# Side-chain edits in a minibinder against peptide-methionine (S)-S-oxide reductase

The target was peptide-methionine (S)-S-oxide reductase from *Christiangramia*.

Target sequence: MKIGLGGGCHWCTEAVFKAVKGVHDVRQGYISAKDSPDKFYEGIVFNYDPELVKLEDLILIHLSTHQSMKDHSMRHKYRSALYVYDQLELEKTWETLKTVENSAGSKFITSVYELSSFKESRAEIRNYYQTDPQRPFCTRYIKPKLDLLFEEFKGLLKEQC

Starting binder sequence: PPFTPEEEALAEDFRKLYSIALQDQIDIENEIQGPGYVSEETREQIELLQSDNVLEFIDAVAN

Folding the sequences together gives this model.
């Protein structure tokens, strides 16, 4: 199965999902949707094994690791988004998002889009956290997201690196 | 306004990181709109990156 995600910076999202079991081929870059194919937003795309991790779990991790209920000053640039690769997955993914909203008792600003194009980022910013996790941005913004993942989603983490 | 040493280190680290992402954004805009094109949104981000409001910008980008 394949999916794209946007919501915070793509190097933040990259670090979170590289830690999730059943997730592989995480690529960091810029995503356009079919309704506006010339406008690109920061995001990641990856493959996942539905036997190891469910779409609902992936959505919940994503919503929990960025401010998905908050319409802050940059949200129009860093839109909260789920990207699907075909029309059939669009309805399923919206339904799954609604299930998560009902279970959490919260309304999210996140929308579902059909992916049009993906453009990979420059190599220099890929694997940003893994290259040097002690950098100020990593300790300030990325590590707390990974700590949340460890505390709240422990059964969904990859085994020891 | 003076930043603490920790805030200065964060801002400097982020400026290096985000400048690379801005190059990606400009490359995409040039591919779609033609050479030399830089959108108003990208110009605004370049200005924010060097401004006294950079810490607020970092917080929004990370979340």
């Amino acid at each position: 199965m394949k999916i794209g995600l946007g919501g915070g910076c793509h190097w933040c999202t990259e670090a979170v999902f590289k830690a999730v079991k059943g997730v592989h081929d995480v690529r960091q870059g810029y995503i356009s949707a079919k309704d506006s194919p010339d406008k690109f937003y920061e995001g990641i795309v990856f493959n996942y094994d539905p036997e190891l991790v469910k779409l609902e779990d992936l959505i919940l991790i994503h919503l929990s690791t960025h401010q998905s209920m908050k319409d802050h000053s940059m949200r129009h640039k860093y839109r909260s988004a789920l990207y699907v690769y075909d029309q059939l997955e669009l309805e399923k993914t919206w339904e799954t998002l609604k299930t998560v909203e009902n279970s959490a008792g919260s309304k999210f600003i996140t929308s579902v889009y059909e992916l049009s194009s993906f453009k990979e980022s420059r190599a220099e910013i890929r694997n940003y956290y893994q290259t040097d996790p002690q950098r100020p941005f990593c300790t300030r913004y990325i590590k707390p997201k990974l700590d949340l993942l460890f505390e709240e989603f422990k059964g969904l983490l990859k085994e020891q690196c | 306004p003076p930043f603490t040493p920790e805030e200065e280190a964060l801002a400097e680290d982020f400026r290096k990181l985000y400048s690379i992402a801005l190059q990606d954004q400009i490359d995409i805009e040039n591919e779609i709109q033609g050479p030399g094109y830089v959108s108003e949104e990208t110009r605004e981000q370049i200005e924010l990156l060097q401004s006294d409001n950079v810490l607020e910008f970092i917080d929004a980008v990370a979340n």

All structures and binding effects described here were computed, and none was measured.

## Step 1. Val61 to Ile

Binder Val61, in helix 3, lay against target Cys9 and Tyr78 and shared a backbone hydrogen bond with Cys9. With Ile in its place, predicted binding was stronger, and this design became the incumbent, the best so far. Ile61 kept the same partners, so its own contacts did not explain the gain. Among shifts elsewhere that may have contributed, binder Phe14 reached target Trp11 and binder Tyr18 hydrogen-bonded to target Glu42.

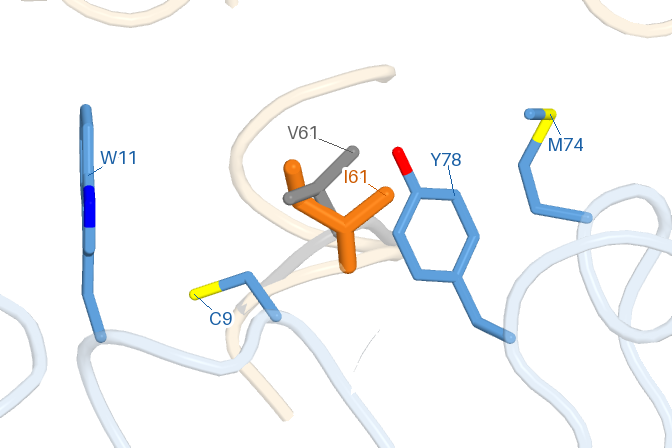
Binder Val61 (gray) to Ile (orange), with target Cys9, Trp11, Met74 and Tyr78 in blue. Here and below, any dashes link polar atoms that lie close in one sampled model; the text goes by what most predictions agree on, which may be fewer bonds.

## Step 2. Gln45 to Met

In helix 2, binder Gln45 touched target Lys77 and Tyr78, hydrogen-bonding to the latter. Replacing it with Met left predicted affinity about the same, and the incumbent stayed. Met45 lost the hydrogen bond but retained both neighbours, suggesting that nonpolar contact could substitute for it.

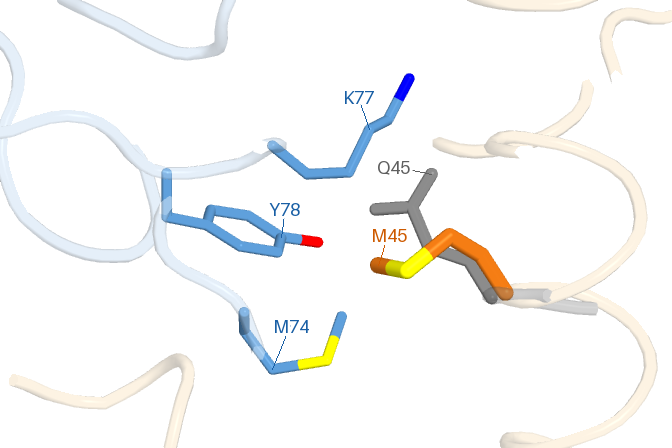
Binder Gln45 to Met, beside target Met74, Lys77 and Tyr78.

## Step 3. Asp13 to Glu, Gln25 to Met, Glu41 to Asp and Ile61 to Val

Four binder residues changed together. In helix 1, Asp13 had touched target Arg135 and Pro136, and Gln25 had met target Tyr30 and hydrogen-bonded to the Phe40 backbone. Glu41, in helix 2, had formed a salt bridge with target Lys39 and touched His76 and Lys77, while binder Ile61 sat against target Cys9 and Tyr78.

The combination came out level in the prediction and was not kept. The longer Glu13 hydrogen-bonded to target Tyr128 and the Phe137 backbone, whereas Met25 lost its hydrogen bond and Asp41 its salt bridge. Val61 kept the same contacts. Gains and losses may have cancelled.

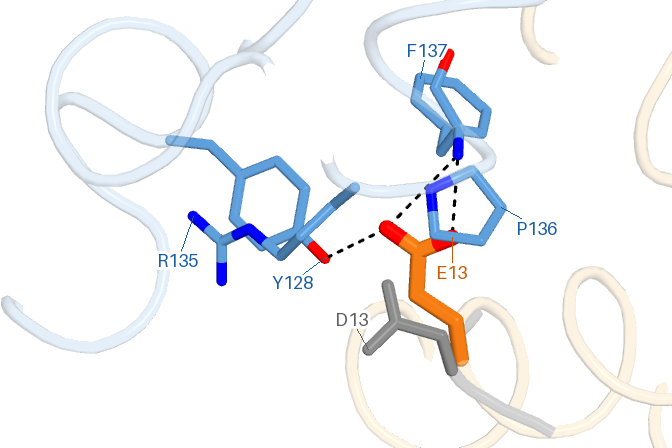
Binder Asp13 to Glu, with target Tyr128, Arg135, Pro136 and Phe137.

## Step 4. Leu10 to Tyr, Asp13 to His, Phe14 to Ile and Ile28 to Thr

These edits all lay in binder helix 1. Leu10 had contacted target Pro136, Phe137, Arg140 and Tyr141, and Asp13 had adjoined target Arg135 and Pro136. Phe14 had spanned target Trp11 and Phe137, while Ile28 rested on target Tyr30, Phe40 and Lys119.

The modelled interface deteriorated sharply, and the edits were discarded. Tyr10 lost target Arg140 and Tyr141, His13 only grazed the surface, and Ile14 no longer reached target Trp11. Thr28 hydrogen-bonded to target Lys119 but left Tyr30. Poorer coverage of the target's aromatic rings was a plausible cause, although no single edit could be blamed.

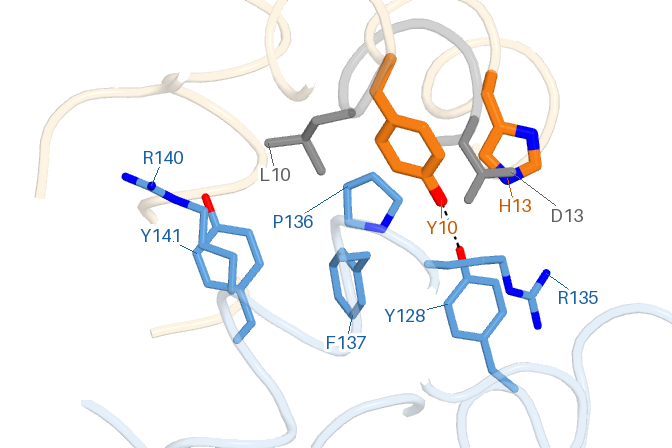
Binder Leu10 to Tyr and Asp13 to His, near target Tyr128, Arg135, Pro136, Phe137, Arg140 and Tyr141.

## Step 5. Leu17 to Tyr

Binder Leu17, in helix 1, sat among target Trp11, Tyr128 and Arg135. The Tyr variant came out ahead in the prediction and became the incumbent. Its partners were unchanged, but a broad ring probably fitted the aromatic side chains and the flat end of the arginine better than a smaller aliphatic group did.

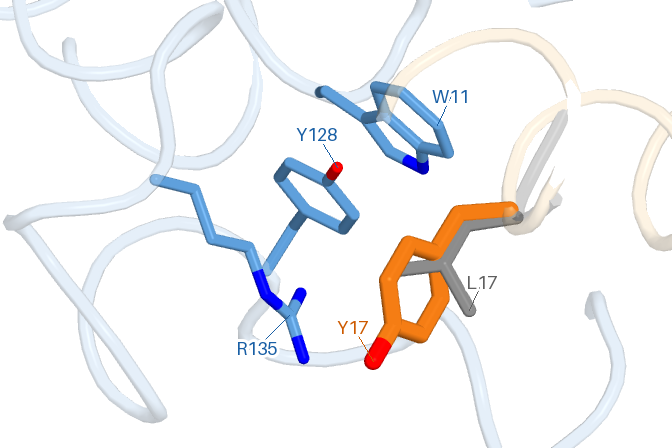
Binder Leu17 to Tyr, among target Trp11, Tyr128 and Arg135.

## Step 6. Tyr17 to Leu, Ala21 to Asp, Gln25 to Glu and Ala60 to Glu

This step restored Leu17 beside target Trp11, Tyr128 and Arg135 and added three carboxylates to the binder. The backbones of Ala21 (helix 1) and Ala60 (helix 3) had hydrogen-bonded to target Tyr30 and His72, respectively, and Gln25 had contacted target Tyr30 and Phe40.

Predicted binding was weaker, so the incumbent stood. Asp21 hydrogen-bonded to target His10 and Tyr30 but lay close to the negatively charged Glu42. Binder Glu25 paired with target Lys77, and binder Glu60 hydrogen-bonded to target Ser73. Given step 5, losing the Tyr17 ring could have accounted for the decline, perhaps compounded by repulsion at Asp21.

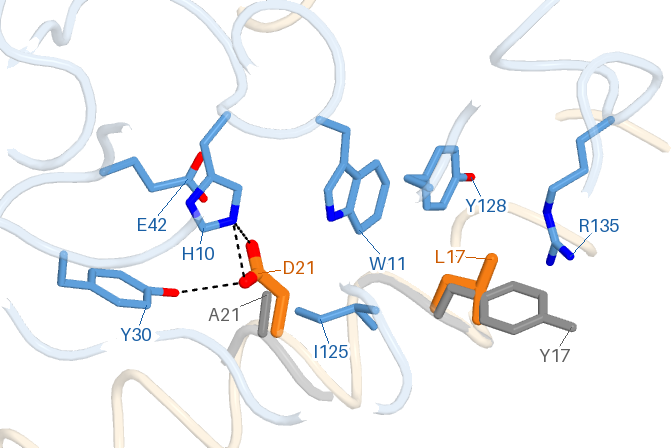
Binder Ala21 to Asp and Tyr17 to Leu, with target His10, Trp11, Tyr30, Glu42 and Tyr128.

## Step 7. Ile28 to Tyr

Tyr replaced binder Ile28, which had lain against target Tyr30, Phe40 and Lys119. Predicted affinity was lower, and the edit was dropped. Tyr28 hydrogen-bonded to the backbone of target Glu120 but lost Phe40, and binder Asp24 lost its hydrogen bond to target Tyr30. The long ring apparently fitted this patch less well than the compact, branched Ile.

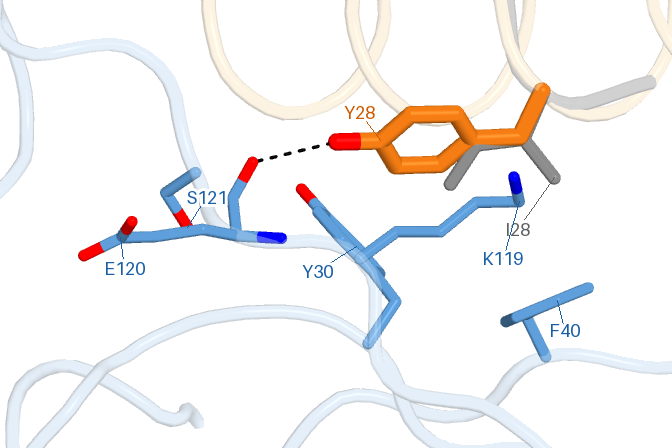
Binder Ile28 to Tyr, near target Tyr30, Phe40, Lys119 and Glu120.

## Step 8. Asp24 to Pro

Binder Asp24, within helix 1, formed a salt bridge with target Arg122 and hydrogen bonds to that residue's backbone and to target Tyr30. With Pro there, the design fell behind in the prediction and was set aside. Pro24 still touched both residues but made none of the polar bonds. Their loss need not have been the cause, since proline lacks a backbone amide hydrogen and may have strained the helix.

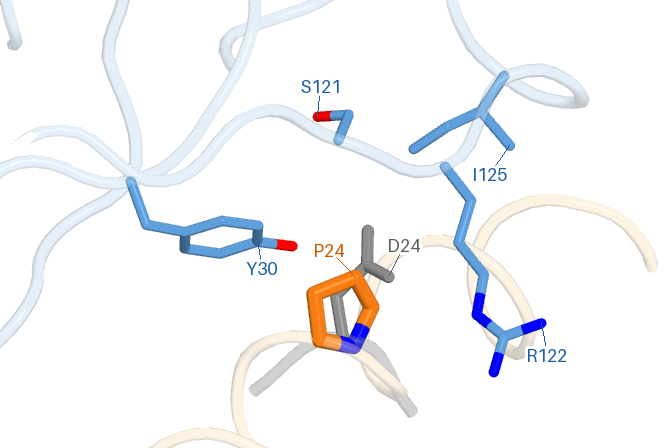
Binder Asp24 to Pro, beside target Tyr30, Ser121, Arg122 and Ile125.

## Step 9. Ile58 to Tyr

In helix 3, binder Ile58 rested on target Phe137 and Tyr141. Changing it to Tyr made predicted binding much weaker, and Ile was retained. Tyr58 kept both partners and added a hydrogen bond to the Phe137 backbone. However, binder Leu10 lost both target rings, and binder Phe14 lost target Phe137. The bulkier residue probably crowded its neighbours off a shared hydrophobic patch.

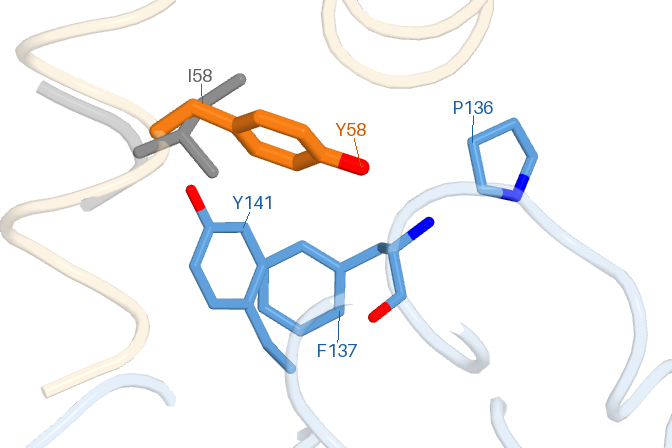
Binder Ile58 to Tyr, against target Pro136, Phe137 and Tyr141.

## Step 10. Ile61 to Val

Binder Ile61, still against target Cys9 and Tyr78, was returned to Val on its own. Predicted affinity barely moved, and the incumbent kept Ile. Val61 preserved both contacts and the backbone hydrogen bond. The advantage of Ile in step 1 therefore seemed either modest or dependent on the surrounding sequence, which now included Tyr17.

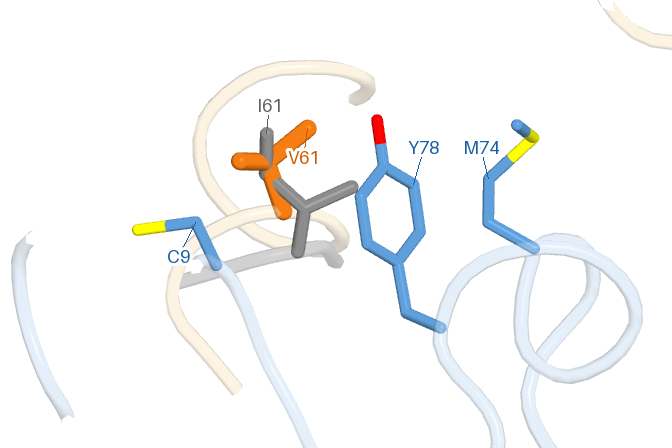
Binder Ile61 to Val, with target Cys9, Met74 and Tyr78.

## Step 11. Ile20 to Tyr

Binder Ile20, a helix 1 residue touching target Arg122 and Ile125, was changed to Tyr. The modelled interface was about as good as before, and the edit was not adopted. Tyr20 additionally reached target Glu124, and binder Tyr17 gained a hydrogen bond to target Arg135. The site appeared to have room for a ring without rewarding it.

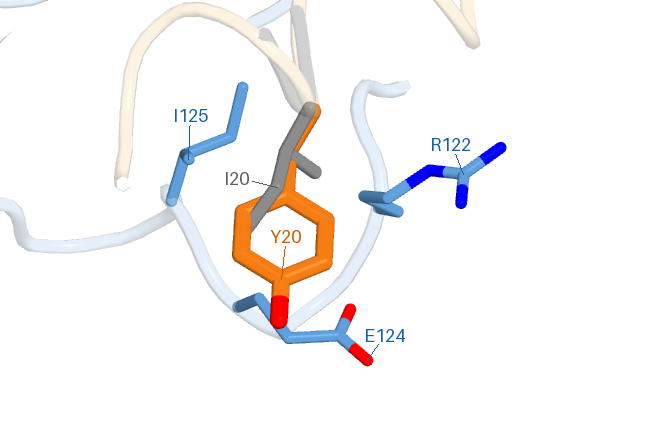
Binder Ile20 to Tyr, alongside target Arg122, Glu124 and Ile125.

## Step 12. Leu48 to Phe

In helix 2, binder Leu48 contacted target Met74. The Phe variant finished roughly even in the prediction, leaving the incumbent in place. Phe48 met the same methionine and found no new partner, so either hydrophobic side chain seemed adequate.

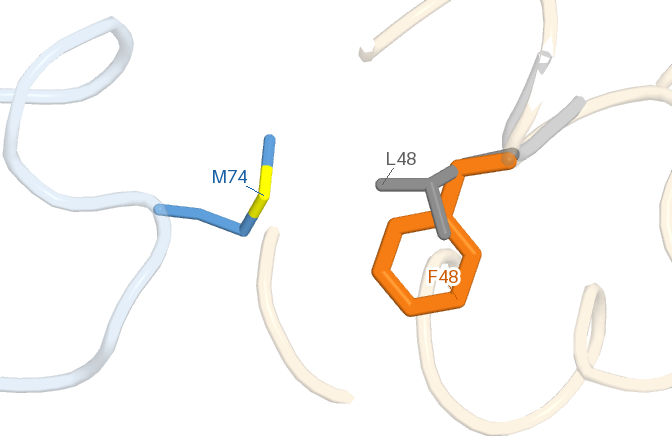
Binder Leu48 to Phe, next to target Met74.

## Step 13. Tyr17 to Val

Val replaced binder Tyr17, whose ring had lain among target Trp11, Tyr128 and Arg135. The modelled interface deteriorated, and Tyr stayed. Val17 touched the aromatic residues but not Arg135, which formed a salt bridge with binder Asp13. Together with the Leu comparison, this suggested that smaller aliphatic residues underfilled the site.

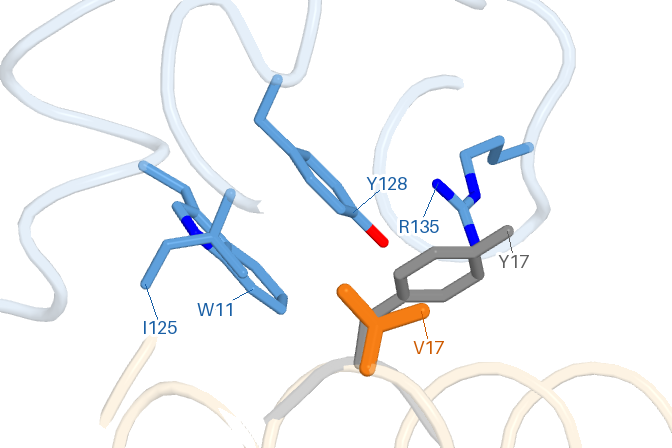
Binder Tyr17 to Val, among target Trp11, Ile125, Tyr128 and Arg135.

## Step 14. Asp13 to Glu, Tyr18 to Lys, Ala21 to Val and Gln45 to Asp

Before these binder edits, Asp13 touched target Pro136, and Tyr18, also in helix 1, lay against target Trp11 and Glu42 while hydrogen-bonding to Glu42 and Tyr78. Binder Ala21 made a backbone hydrogen bond to target Tyr30, and binder Gln45 touched target Lys77 and hydrogen-bonded to Tyr78.

Predicted affinity was higher, and all four edits entered the incumbent. Lys18 formed a salt bridge with target Glu42, as did Asp45 with target Lys77, and both kept hydrogen bonds to target Tyr78. Val21 nestled among target Trp11, Tyr30, Glu42 and Ile125. Binder Glu13 hydrogen-bonded to target Tyr128 and the Phe137 backbone, as it had in step 3 without a net gain. Complementary charges and fuller packing probably helped, but no edit's contribution was isolated.

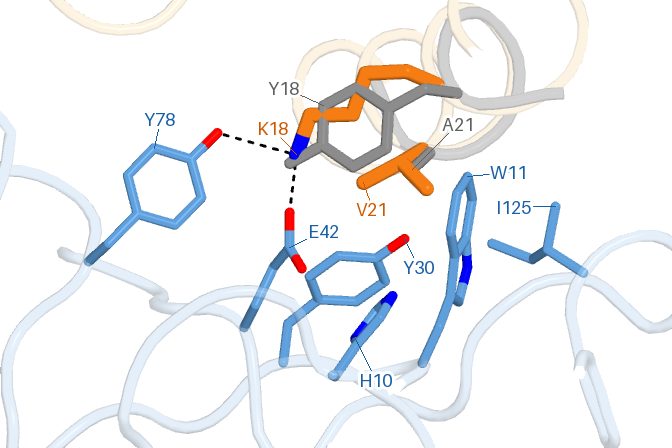
Binder Ala21 to Val and Tyr18 to Lys, with target Trp11, Tyr30, Glu42, Tyr78 and Ile125.

## Step 15. Asp24 to Tyr

Binder Asp24, still hydrogen-bonded to target Tyr30 and paired with Arg122, was replaced by Tyr. Predicted binding was essentially unchanged, and the incumbent retained Asp. Tyr24 gave up the polar bonds but lay against target Tyr30, Lys119 and Arg122. The added surface may have compensated, which would fit Pro having failed through helix strain or small size.

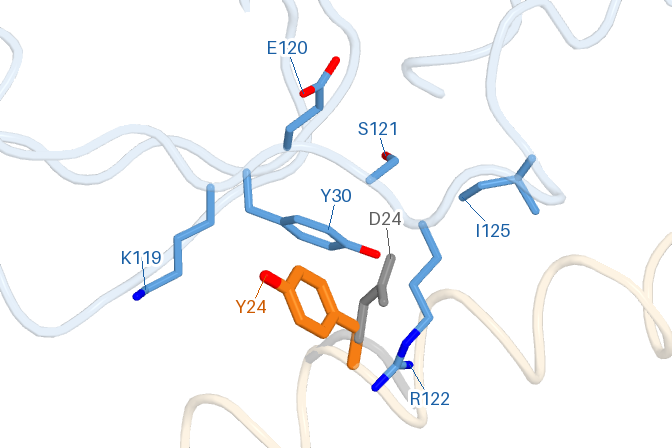
Binder Asp24 to Tyr, near target Tyr30, Lys119 and Arg122.

## Step 16. Ala62 to Phe

At the end of helix 3, binder Ala62 sat against target Phe137 and Tyr141, its backbone hydrogen-bonded to target Lys145. The Phe variant came out far behind in the prediction and was rejected. Phe62 kept those contacts and reached target Cys9, but contacts along helix 1 were rearranged. Although binder Tyr17 gained target His10, binder Leu10, Glu13 and Phe14 lost target Tyr141, Arg135 and Trp11, respectively. A ring in a space suited to a methyl group had probably altered how the binder was seated.

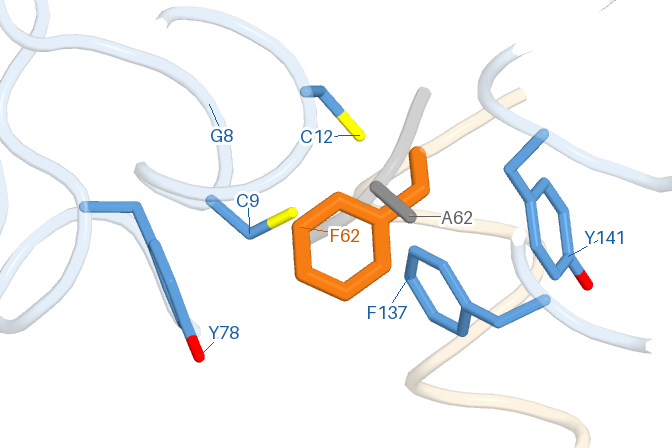
Binder Ala62 to Phe, among target Cys9, Tyr78, Phe137 and Tyr141.

## The final design and what the predictions favored

The best design was the incumbent from step 14, carrying Asp13 to Glu, Leu17 to Tyr, Tyr18 to Lys, Ala21 to Val, Gln45 to Asp and Val61 to Ile. Its predicted binding was far stronger than that of the starting design, and its interface was modelled with confidence.

Final binder sequence: PPFTPEEEALAEEFRKYKSIVLQDQIDIENEIQGPGYVSEETREDIELLQSDNVLEFIDAIAN

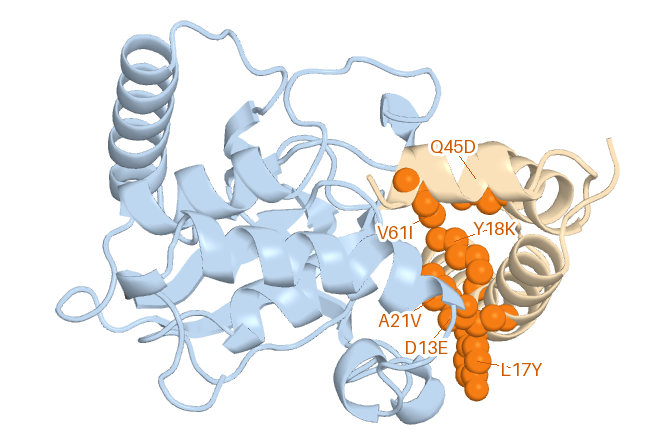
The final complex, with the target pale blue, the binder pale orange and side chains that differ from the start as orange spheres.

The predictions favored closely fitted hydrophobic coverage of the target's aromatic residues. Binder Leu10, Phe14, Ile58 and a small Ala62 shared the patch around target Phe137 and Tyr141. Tyr did best at binder position 17, beside target Trp11 and Tyr128, and Ile suited position 28, against target Tyr30 and Phe40. At position 61, Ile or Val maintained the backbone bond to target Cys9.

Around this core, the predictions favored, as a group, binder Lys18 opposite target Glu42, Asp45 opposite target Lys77, a hydrogen-bonding Glu13 and a nonpolar Val21. Binder positions 20, 24 and 48 accepted aromatic rings without benefit. The edits to avoid were large rings at positions 58 and 62 above all, then Tyr at 28, Pro at 24 and smaller aliphatic residues at 17. An acid at position 21, near target Glu42, was also suspect, although it was tried only in combination.